Researcher: A phenylalanine, the first of a neighbouring pair in a loop, marks this site on an S-protein homolog from Apioideae.

The target sequence is: MKSSFIFFMIFLTKCYAINDSLTFSFEMHVRNGVSDPMWVHCASKDDEIGKFHLQPNEEIKWKFNVQFFLRTTYFCHFWWKNLDRAFEVFNKDYYHKCSKQGNGVFPCYWLAKPDGFYFATSDKPFPGPDWTIEHTWTDK

The starting minibinder, 86 residues long, is: QNIEVYIDEEGDSGMRERSPDEEPFPPAPETPVVEEFKREFRAAALRFIDENVGVDDDEEYRRKALEFLRRFLREFAERQRRKRQQ

Modelled complex:
């Protein structure tokens, strides 16, 4: 004989409680930290974010959800003066780093500077110990 | 995609891919057992992600994640059943 508990567990699996818990939310921030405008193009396999002409200190940001059993990547391509660089702004390693921030929407921050590209998981002032340089510019 | 997680009449957990034509899940009630599930699963899933960051193959990662989910659901259901029998 099936108990009311089993019907309750079946009900639980049919509602948001389980299926909503399968996703984690992130917010990506990409900011122009140089004194000139720059072009930035960001996308994933399934999600075109866009191409933006960022003025000094302007940023773009977007929210996205990741099911915990999938791996999502976003890449951005940056152009400044005669230099450019393309790299993954989000991948399994940045997922890991940004998700250590606790509840809610997990923030990830990128800052483009003349010497390269800095990453942080908190919105603290630059320069500072929370910012790490991850990439440098390349010549075209 | 849209993965539905379910418990069958024998109490075993399973998964299936939902079609786009299926109705959305209704909102979960805000009960103690639902809140316990949300809290415990999110903590366990974050630990799983942390422990498996070194798995480079996406298909291997997905298989491990779905196996973890099945185990978690079975264990959670068993704990809830024991609590009701106290």
């Amino acid at each position: 004989m099936k108990s009311s508990f089993i019907f309750f567990m079946i009900f639980l699996t049919k509602c948001y409680a389980i299926n909503d818990s399968l996703t984690f939310s992130f917010e990506m921030h990409v900011r122009n930290g140089v004194s000139d405008p720059m072009w930035v193009h960001c996308a994933s396999k399934d999600d075109e974010i866009g191409k933006f002409h960022l003025q000094p200190n302007e940023e773009i940001k977007w929210k996205f959800n990741v099911q915990f059993f999938l791996r999502t990547t976003y890449f951005c391509h940056f152009w400044w003066k005669n230099l450019d660089r393309a790299f993954e702004v989000f991948n399994k390693d940045y997922y890991h780093k940004c998700s250590k921030q606790g509840n809610g929407v997990f923030p990830c921050y990128w800052l483009a500077k003349p010497d390269g590209f800095y990453f942080a998981t908190s919105d603290k002032p630059f320069p500072g110990p929370d910012w790490t340089i991850e990439h440098t510019w390349t010549d075209k | 995609q849209n993965i539905e997680v379910y418990i069958d009449e024998e109490g075993d957990s399973g998964m299936r891919e939902r079609s786009p034509d299926e109705e959305p899940f209704p909102p979960a009630p805000e009960t103690p057992v639902v809140e316990e599930f949300k809290r415990e699963f999110r903590a366990a899933a974050l630990r799983f992600i942390d422990e498996n960051v070194g798995v480079d193959d996406d298909e291997e990662y997905r298989r491990k994640a779905l196996e973890f989910l099945r185990r978690f659901l079975r264990e959670f259901a068993e704990r809830q059943r024991r609590k009701r029998q106290q």

How do they meet?

Modeller: Every structure and binding effect here is a computational prediction, not a measurement. The binder's two helices gather around that phenylalanine, target Phe68, while its first strand and a loop lie along the target's N-terminal stretch. Substitutions are always in the binder, and three-letter names mean target residues unless marked otherwise.

Researcher: What do isoleucine 3 to methionine and glutamine 80 to tyrosine do to affinity?

Modeller: The strand isoleucine touches Phe69; the glutamine, in the second helix, has no steady partner. Predicted affinity stays about level, so the starting sequence remains the working design. Methionine adds a backbone hydrogen bond with Gln67 and tyrosine reaches Phe8, perhaps offset by lost contacts with Ile10 and Tyr16.

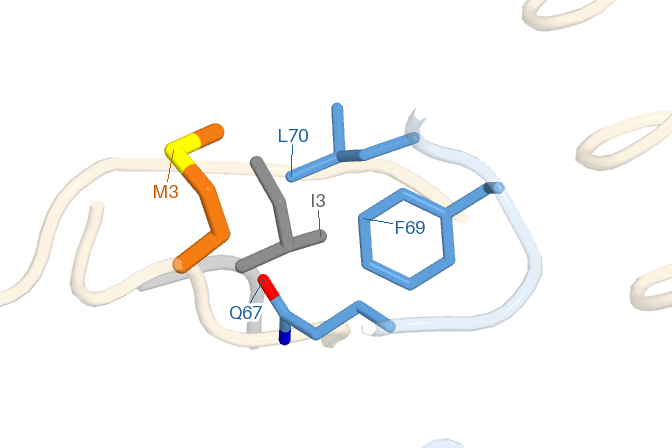
Isoleucine 3 to methionine near Gln67 and Phe69, with the old side chain gray, the new orange and target residues blue. Only one of the repeated predictions is pictured each time, with dashes for its possible hydrogen bonds; the discussion ignores those that don't recur across predictions.

Researcher: True or false: leucine 46 to lysine with isoleucine 49 to leucine loosens binding.

Modeller: Both sit in the first helix, 46 against Phe24 and Phe106, 49 against Tyr95. True, predicted binding is weaker. Lysine bonds to the Ser99 backbone but leaves Phe106, and the new leucine adds Phe24 and Phe68. Charge beside aromatic rings or altered packing could be responsible.

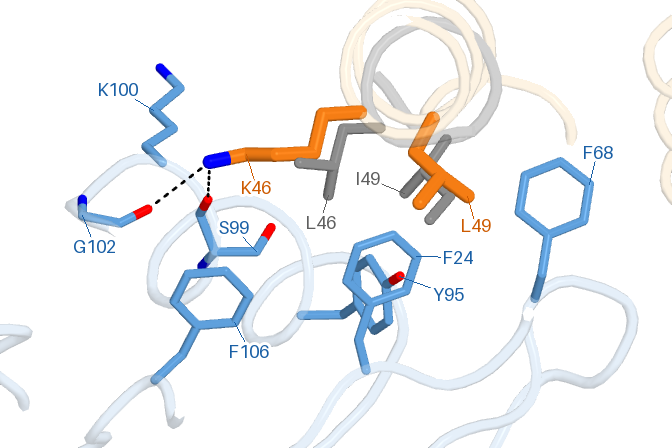
Leucine 46 to lysine and isoleucine 49 to leucine among Phe24, Phe68, Tyr95 and Phe106.

Researcher: Rate alanine 28 to proline together with isoleucine 49 to leucine.

Modeller: The loop alanine rests on Tyr16 and Ala17, the isoleucine on Tyr95. Harmful, the prediction says. Proline keeps the same partners while leucine again reaches Phe68, which casts suspicion on position 49.

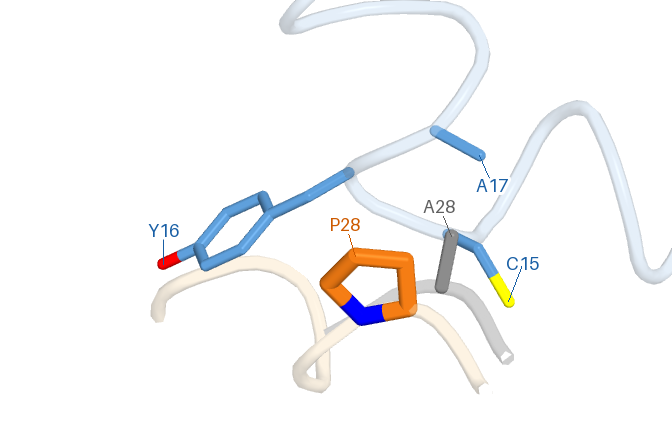
Alanine 28 to proline beside Tyr16 and Ala17.

Researcher: Do glutamate 4 to leucine and valine 5 to isoleucine make the binder less effective?

Modeller: In the strand, glutamate forms a salt bridge with Lys14, and valine meets Ile18, Asn19 and Leu22. No, predicted binding improves, and this becomes the working design. Leucine rests on Ala17, and binder positions 5 and 7 gain backbone-to-backbone hydrogen bonds with Ile18 and Tyr16. A more hydrophobic strand seems to pair better with this stretch.

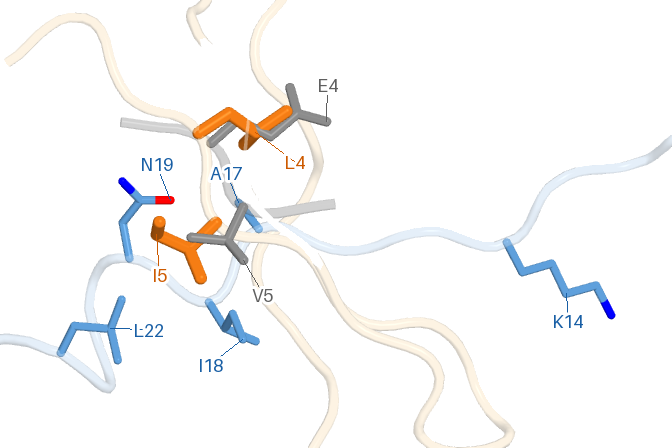
Glutamate 4 to leucine and valine 5 to isoleucine near Lys14, Ala17, Ile18 and Leu22.

Researcher: Is binding better after tyrosine 6 to arginine and phenylalanine 41 to tyrosine, or not?

Modeller: The strand tyrosine grazes Cys15, Tyr16 and Ile18; the phenylalanine, in the first helix, contacts Leu22 and Phe68. It is predicted to be far worse. The binder shifts, losing strand bonds to Ile18 and Asn19, and arginine ends up near Lys61. Either the new charge or a hydroxyl in a hydrophobic spot may unsettle it.

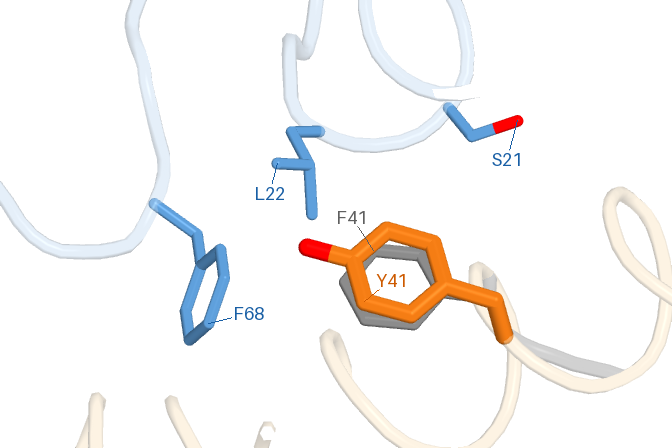
Phenylalanine 41 to tyrosine beside Ser21, Leu22 and Phe68.

Researcher: Is binding lost with proline 26 to leucine and alanine 65 to proline?

Modeller: The loop proline touches Tyr16 and bonds to Ala17; the alanine, in the second helix, faces Phe68 and Phe69. Yes, modelled binding declines. Leucine loses Tyr16. The new proline keeps both rings but may distort its helix, since it cannot donate a backbone hydrogen bond.

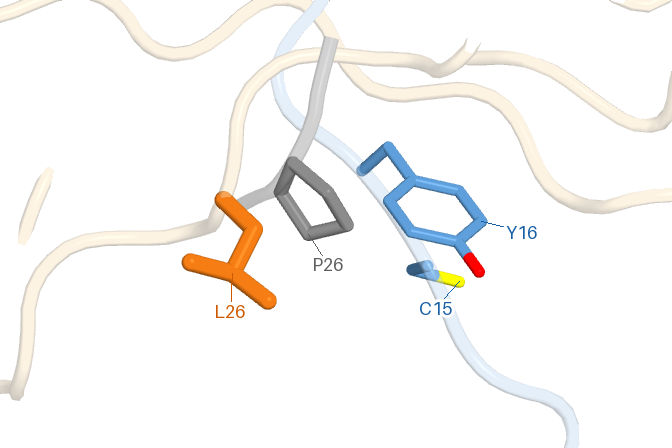
Proline 26 to leucine near Cys15 and Tyr16.

Researcher: What does alanine 28 to proline alone do to affinity?

Modeller: The alanine now touches Tyr16 and pairs with the Ala17 backbone. Predicted affinity hardly moves, and alanine stays. Proline trades that bond for contact with Ile18. Its tolerance here suggests that leucine 49 causes the decline when the two are combined.

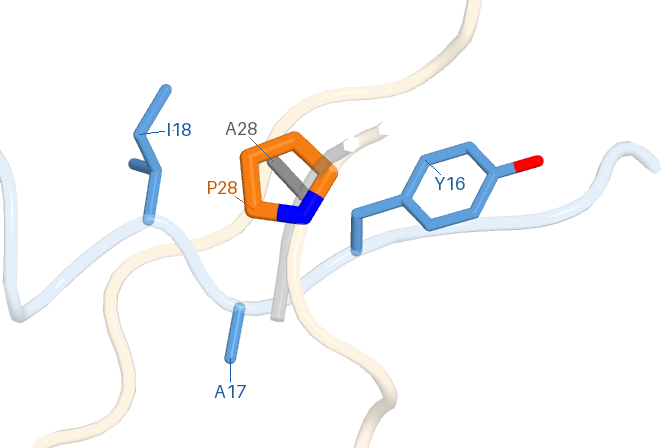
Alanine 28 to proline beside Tyr16, Ala17 and Ile18.

Researcher: True or false: the variant with valine 55 to aspartate and phenylalanine 68 to glutamate binds less tightly.

Modeller: The loop valine has a backbone hydrogen bond with Arg71, and binder Phe68, in the second helix, meets target Phe68. True, far less tightly by prediction. No reliable arrangement emerges, so new contacts cannot be read. Burying a charge at binder position 68 is one plausible cause.

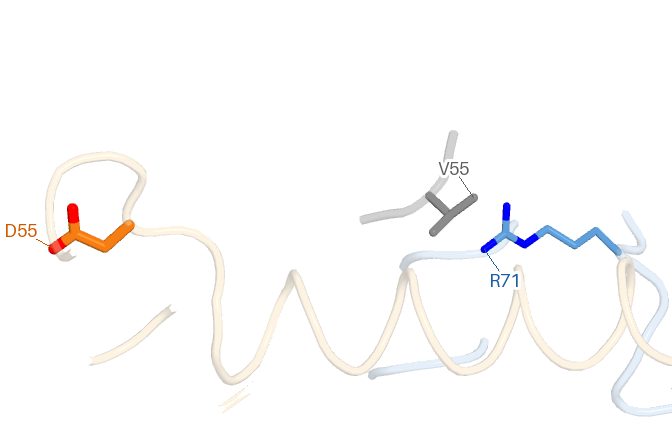
Valine 55 to aspartate near Arg71, with the variant laid onto the earlier design's pose.

Researcher: Rate isoleucine 49 to leucine with alanine 65 to aspartate.

Modeller: Isoleucine now contacts Phe24 and Tyr95, and alanine the phenylalanine pair. Harmful, going by the prediction. Aspartate gains a salt bridge with Arg71, but leucine swaps Phe24 for Phe68 and His96, and binder Asp50 loses His96. All three leucine 49 variants suffer, hinting that isoleucine's shape matters, though none isolates it.

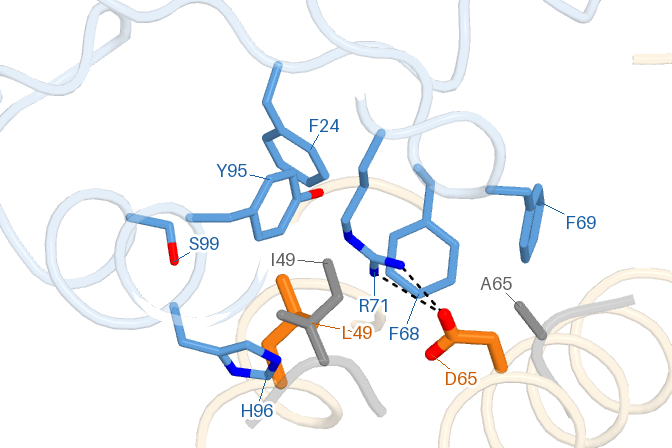
Isoleucine 49 to leucine and alanine 65 to aspartate around Phe68, Arg71, Tyr95 and His96.

Researcher: Do phenylalanine 25 to valine and proline 29 to valine make the binder less effective?

Modeller: In the loop, phenylalanine covers Cys15 through Ala17, and proline touches Tyr16. No, it is modelled as about equally effective, and neither is kept. Position 25 loses Cys15 and position 29 has no lasting contact, so those interactions appear dispensable.

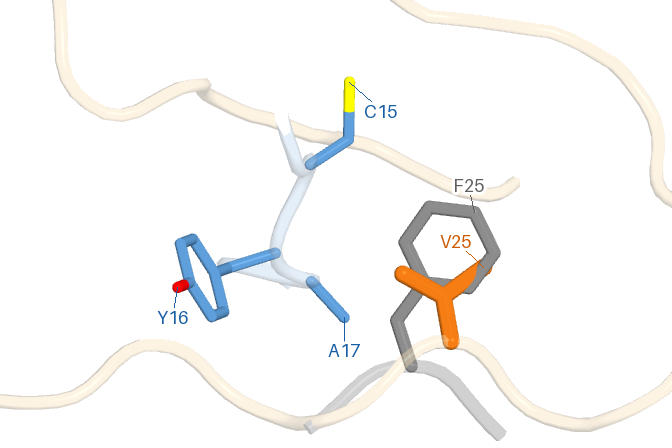
Phenylalanine 25 to valine beside Cys15, Tyr16 and Ala17.

Researcher: Is binding better after isoleucine 3 to threonine and glutamate 9 to methionine?

Modeller: Isoleucine has a backbone hydrogen bond with Asn19; glutamate, just past the strand, bonds to Tyr16. No, it is predicted to be worse. The pose changes, with threonine bonding to Glu59 and methionine reaching Asp47, Ile49 and Phe64. The strand abandons Ile18, and its new partners apparently do not compensate.

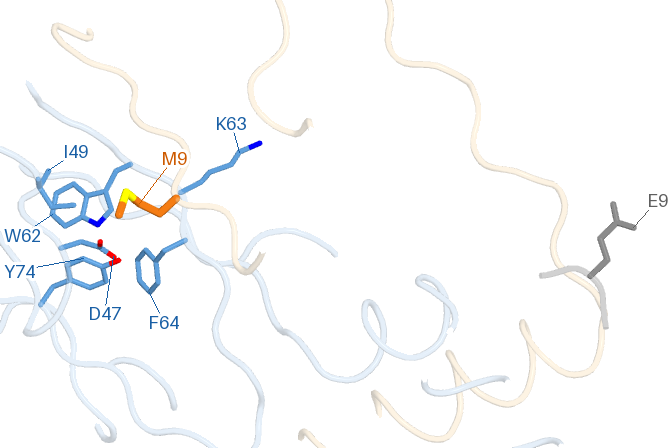
Glutamate 9 to methionine near target Asp47, Ile49 and Phe64, with the old binder laid onto the new pose.

Researcher: Is binding lost with arginine 18 to serine and phenylalanine 25 to leucine?

Modeller: The loop arginine only brushes Asn19; phenylalanine covers Cys15 through Ala17. No, predicted binding increases, and both join the working design. Serine has no stable partner and leucine keeps the same neighbours, so the contacts do not explain the gain.

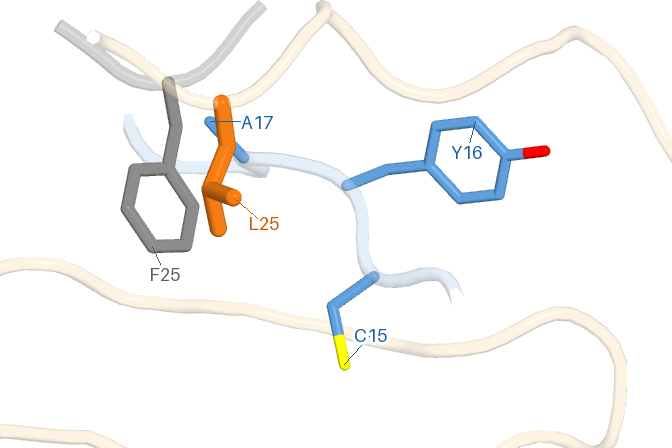
Phenylalanine 25 to leucine beside Cys15, Tyr16 and Ala17.

Researcher: What do the reversions isoleucine 5 to valine and leucine 25 to phenylalanine do to affinity?

Modeller: Isoleucine meets Ile18, Asn19 and Leu22, and leucine spans Cys15 through Ala17. Computed affinity is about the same, so the working design stands. Valine keeps the backbone bonds and phenylalanine the same partners. The earlier gains may therefore owe more to positions 4 and 18, unless these reversions cancel out.

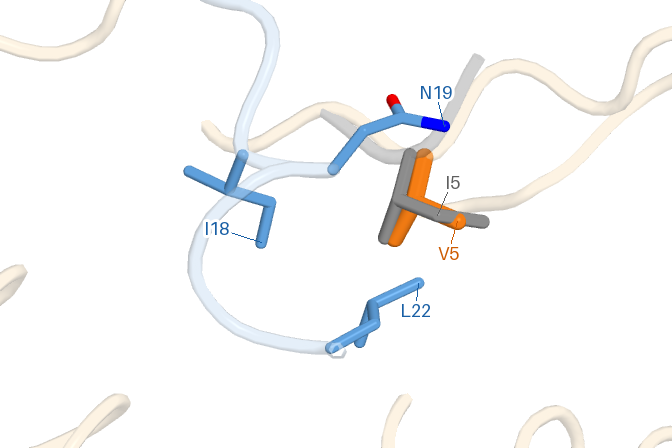
Isoleucine 5 to valine beside Ile18, Asn19 and Leu22.

Researcher: True or false: proline 26 to methionine with tyrosine 61 to glutamate loosens binding.

Modeller: Proline meets Tyr16 and Ala17. Tyrosine, in the second helix, bonds to the Phe68 backbone and lies against Phe69 and Arg71. True, and the predicted loss is large. Methionine loses Tyr16, while glutamate forms salt bridges with Arg71 and Lys92, probably poor substitutes for the tyrosine's packing and hydrogen bond.

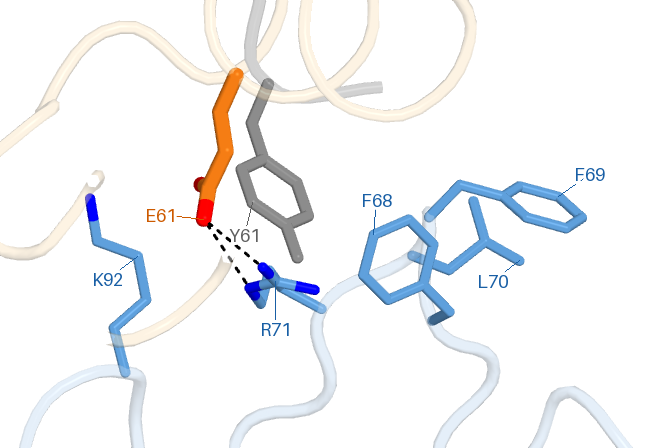
Tyrosine 61 to glutamate near Phe68, Phe69, Arg71 and Lys92.

Researcher: Rate isoleucine 5 to tryptophan with aspartate 56 to tyrosine.

Modeller: Isoleucine sits against Ile18, Asn19 and Leu22; the loop aspartate pairs with Lys92. Very harmful, as modelled. Tryptophan keeps those contacts and adds Phe69, while tyrosine merely skims Arg71 and Lys92. The missing salt bridge or tryptophan's bulk could be the cost.

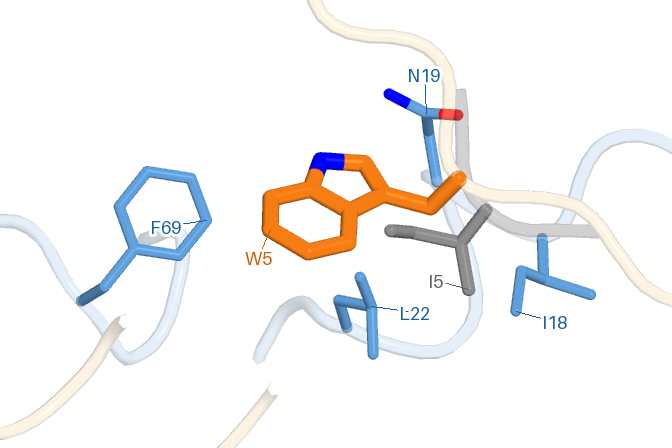
Isoleucine 5 to tryptophan among Ile18, Leu22 and Phe69.

Researcher: Do leucine 4 to isoleucine and valine 55 to alanine make the binder less effective?

Modeller: Leucine touches Ala17, and valine has its backbone bond with Arg71. Yes, it is predicted to be less effective. Alanine retains that bond, but isoleucine leaves Ala17 and binder Asp56 loses Lys92. Either loss might account for it.

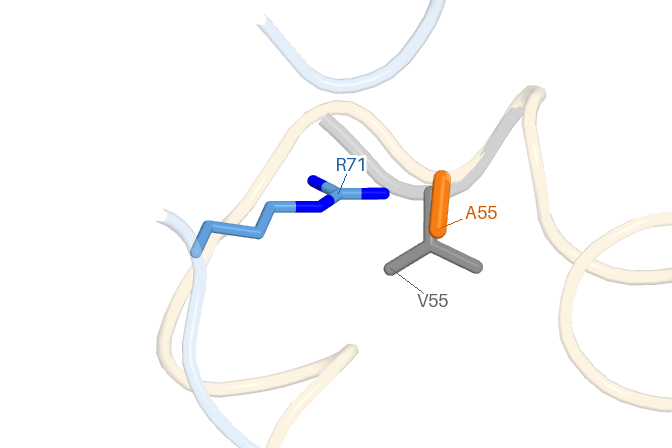
Valine 55 to alanine beside Arg71.

Researcher: Is binding better after leucine 46 to phenylalanine and tyrosine 61 to lysine, or not?

Modeller: Leucine contacts Phe24; tyrosine holds Phe68, Phe69 and Arg71. Predicted binding is far worse. Phenylalanine adds Ser99 and Phe106, but lysine only grazes Lys92. Both variants lacking this tyrosine fall sharply, with opposite charges, which suggests it is an anchor, although each carries a second substitution.

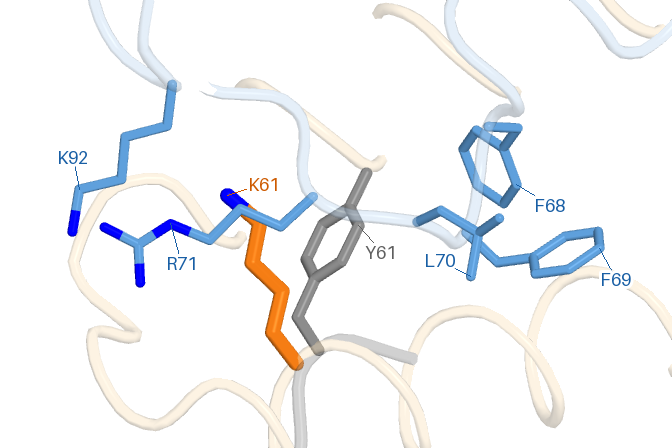
Tyrosine 61 to lysine near Phe68, Phe69, Arg71 and Lys92.

Researcher: Is binding lost with lysine 38 to arginine?

Modeller: This lysine, in the first helix, scarcely reaches Ser21. No, binding is predicted to strengthen, and arginine enters the working design. It lies against Ile18, forms a salt bridge with Asp20 and hydrogen-bonds to Ser21. Its longer reach and broad guanidinium group likely let it engage several partners at once.

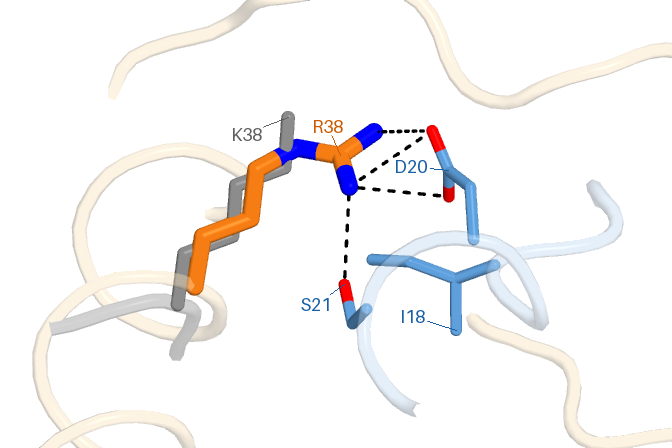
Lysine 38 to arginine beside Ile18, Asp20 and Ser21.

Researcher: What does valine 53 to aspartate do to affinity?

Modeller: This valine, between the helices, touches His96 and has a backbone bond with Lys92. The substitution reduces predicted affinity. Aspartate adds a salt bridge with Lys92 but loses His96, and binder Asn52 loses its bond with Arg71. Nonpolar packing seems worth more here than another charge pair.

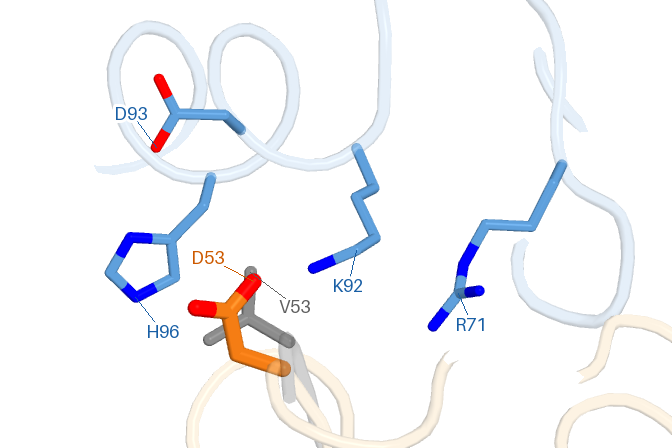
Valine 53 to aspartate near Arg71, Lys92 and His96.

Researcher: Which design comes out best overall?

Modeller: The one carrying glutamate 4 to leucine, valine 5 to isoleucine, arginine 18 to serine, phenylalanine 25 to leucine and lysine 38 to arginine. It is predicted to bind far better than the start, with a confidently modelled interface.

Its sequence is: QNILIYIDEEGDSGMRESSPDEEPLPPAPETPVVEEFRREFRAAALRFIDENVGVDDDEEYRRKALEFLRRFLREFAERQRRKRQQ

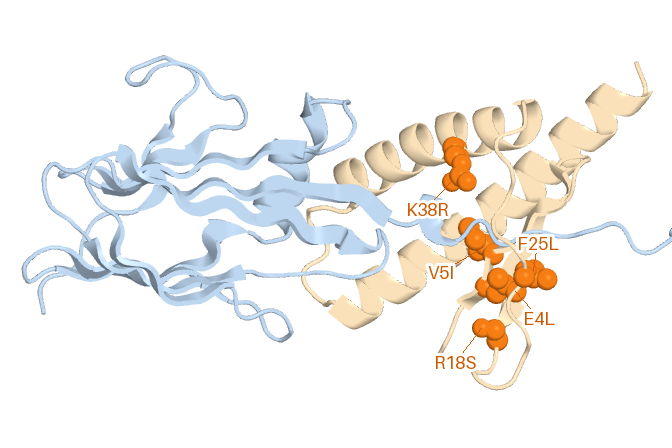
The final complex, with the target pale blue, the binder pale orange and side chains that differ from the start as orange spheres.

Researcher: So what does this target want from a binder?

Modeller: The predictions favor a strand that pairs with the target from Tyr16 to Asn19, with leucine at binder position 4 and isoleucine or valine at 5. Arginine at 38, facing Asp20 and Ser21, is the one gain traced to a single substitution. Binder Phe41, Leu46, Ile49, Ala65 and Phe68 supply a hydrophobic face for target Leu22, Phe24, Phe68, Phe69 and Tyr95. Beside it, the favored design keeps tyrosine at 61 against the phenylalanine loop, valine at 53 against His96 and aspartate at 56 for Lys92. Positions 25, 28 and 29 look more forgiving.

The predictions argue against aspartate at 53. From paired substitutions, and so less certainly, they also discourage leucine at 49, proline at 65 and charges at binder positions 46, 61, 65 and 68. A new salt bridge appears to help when it adds to the packing, and not when it replaces it.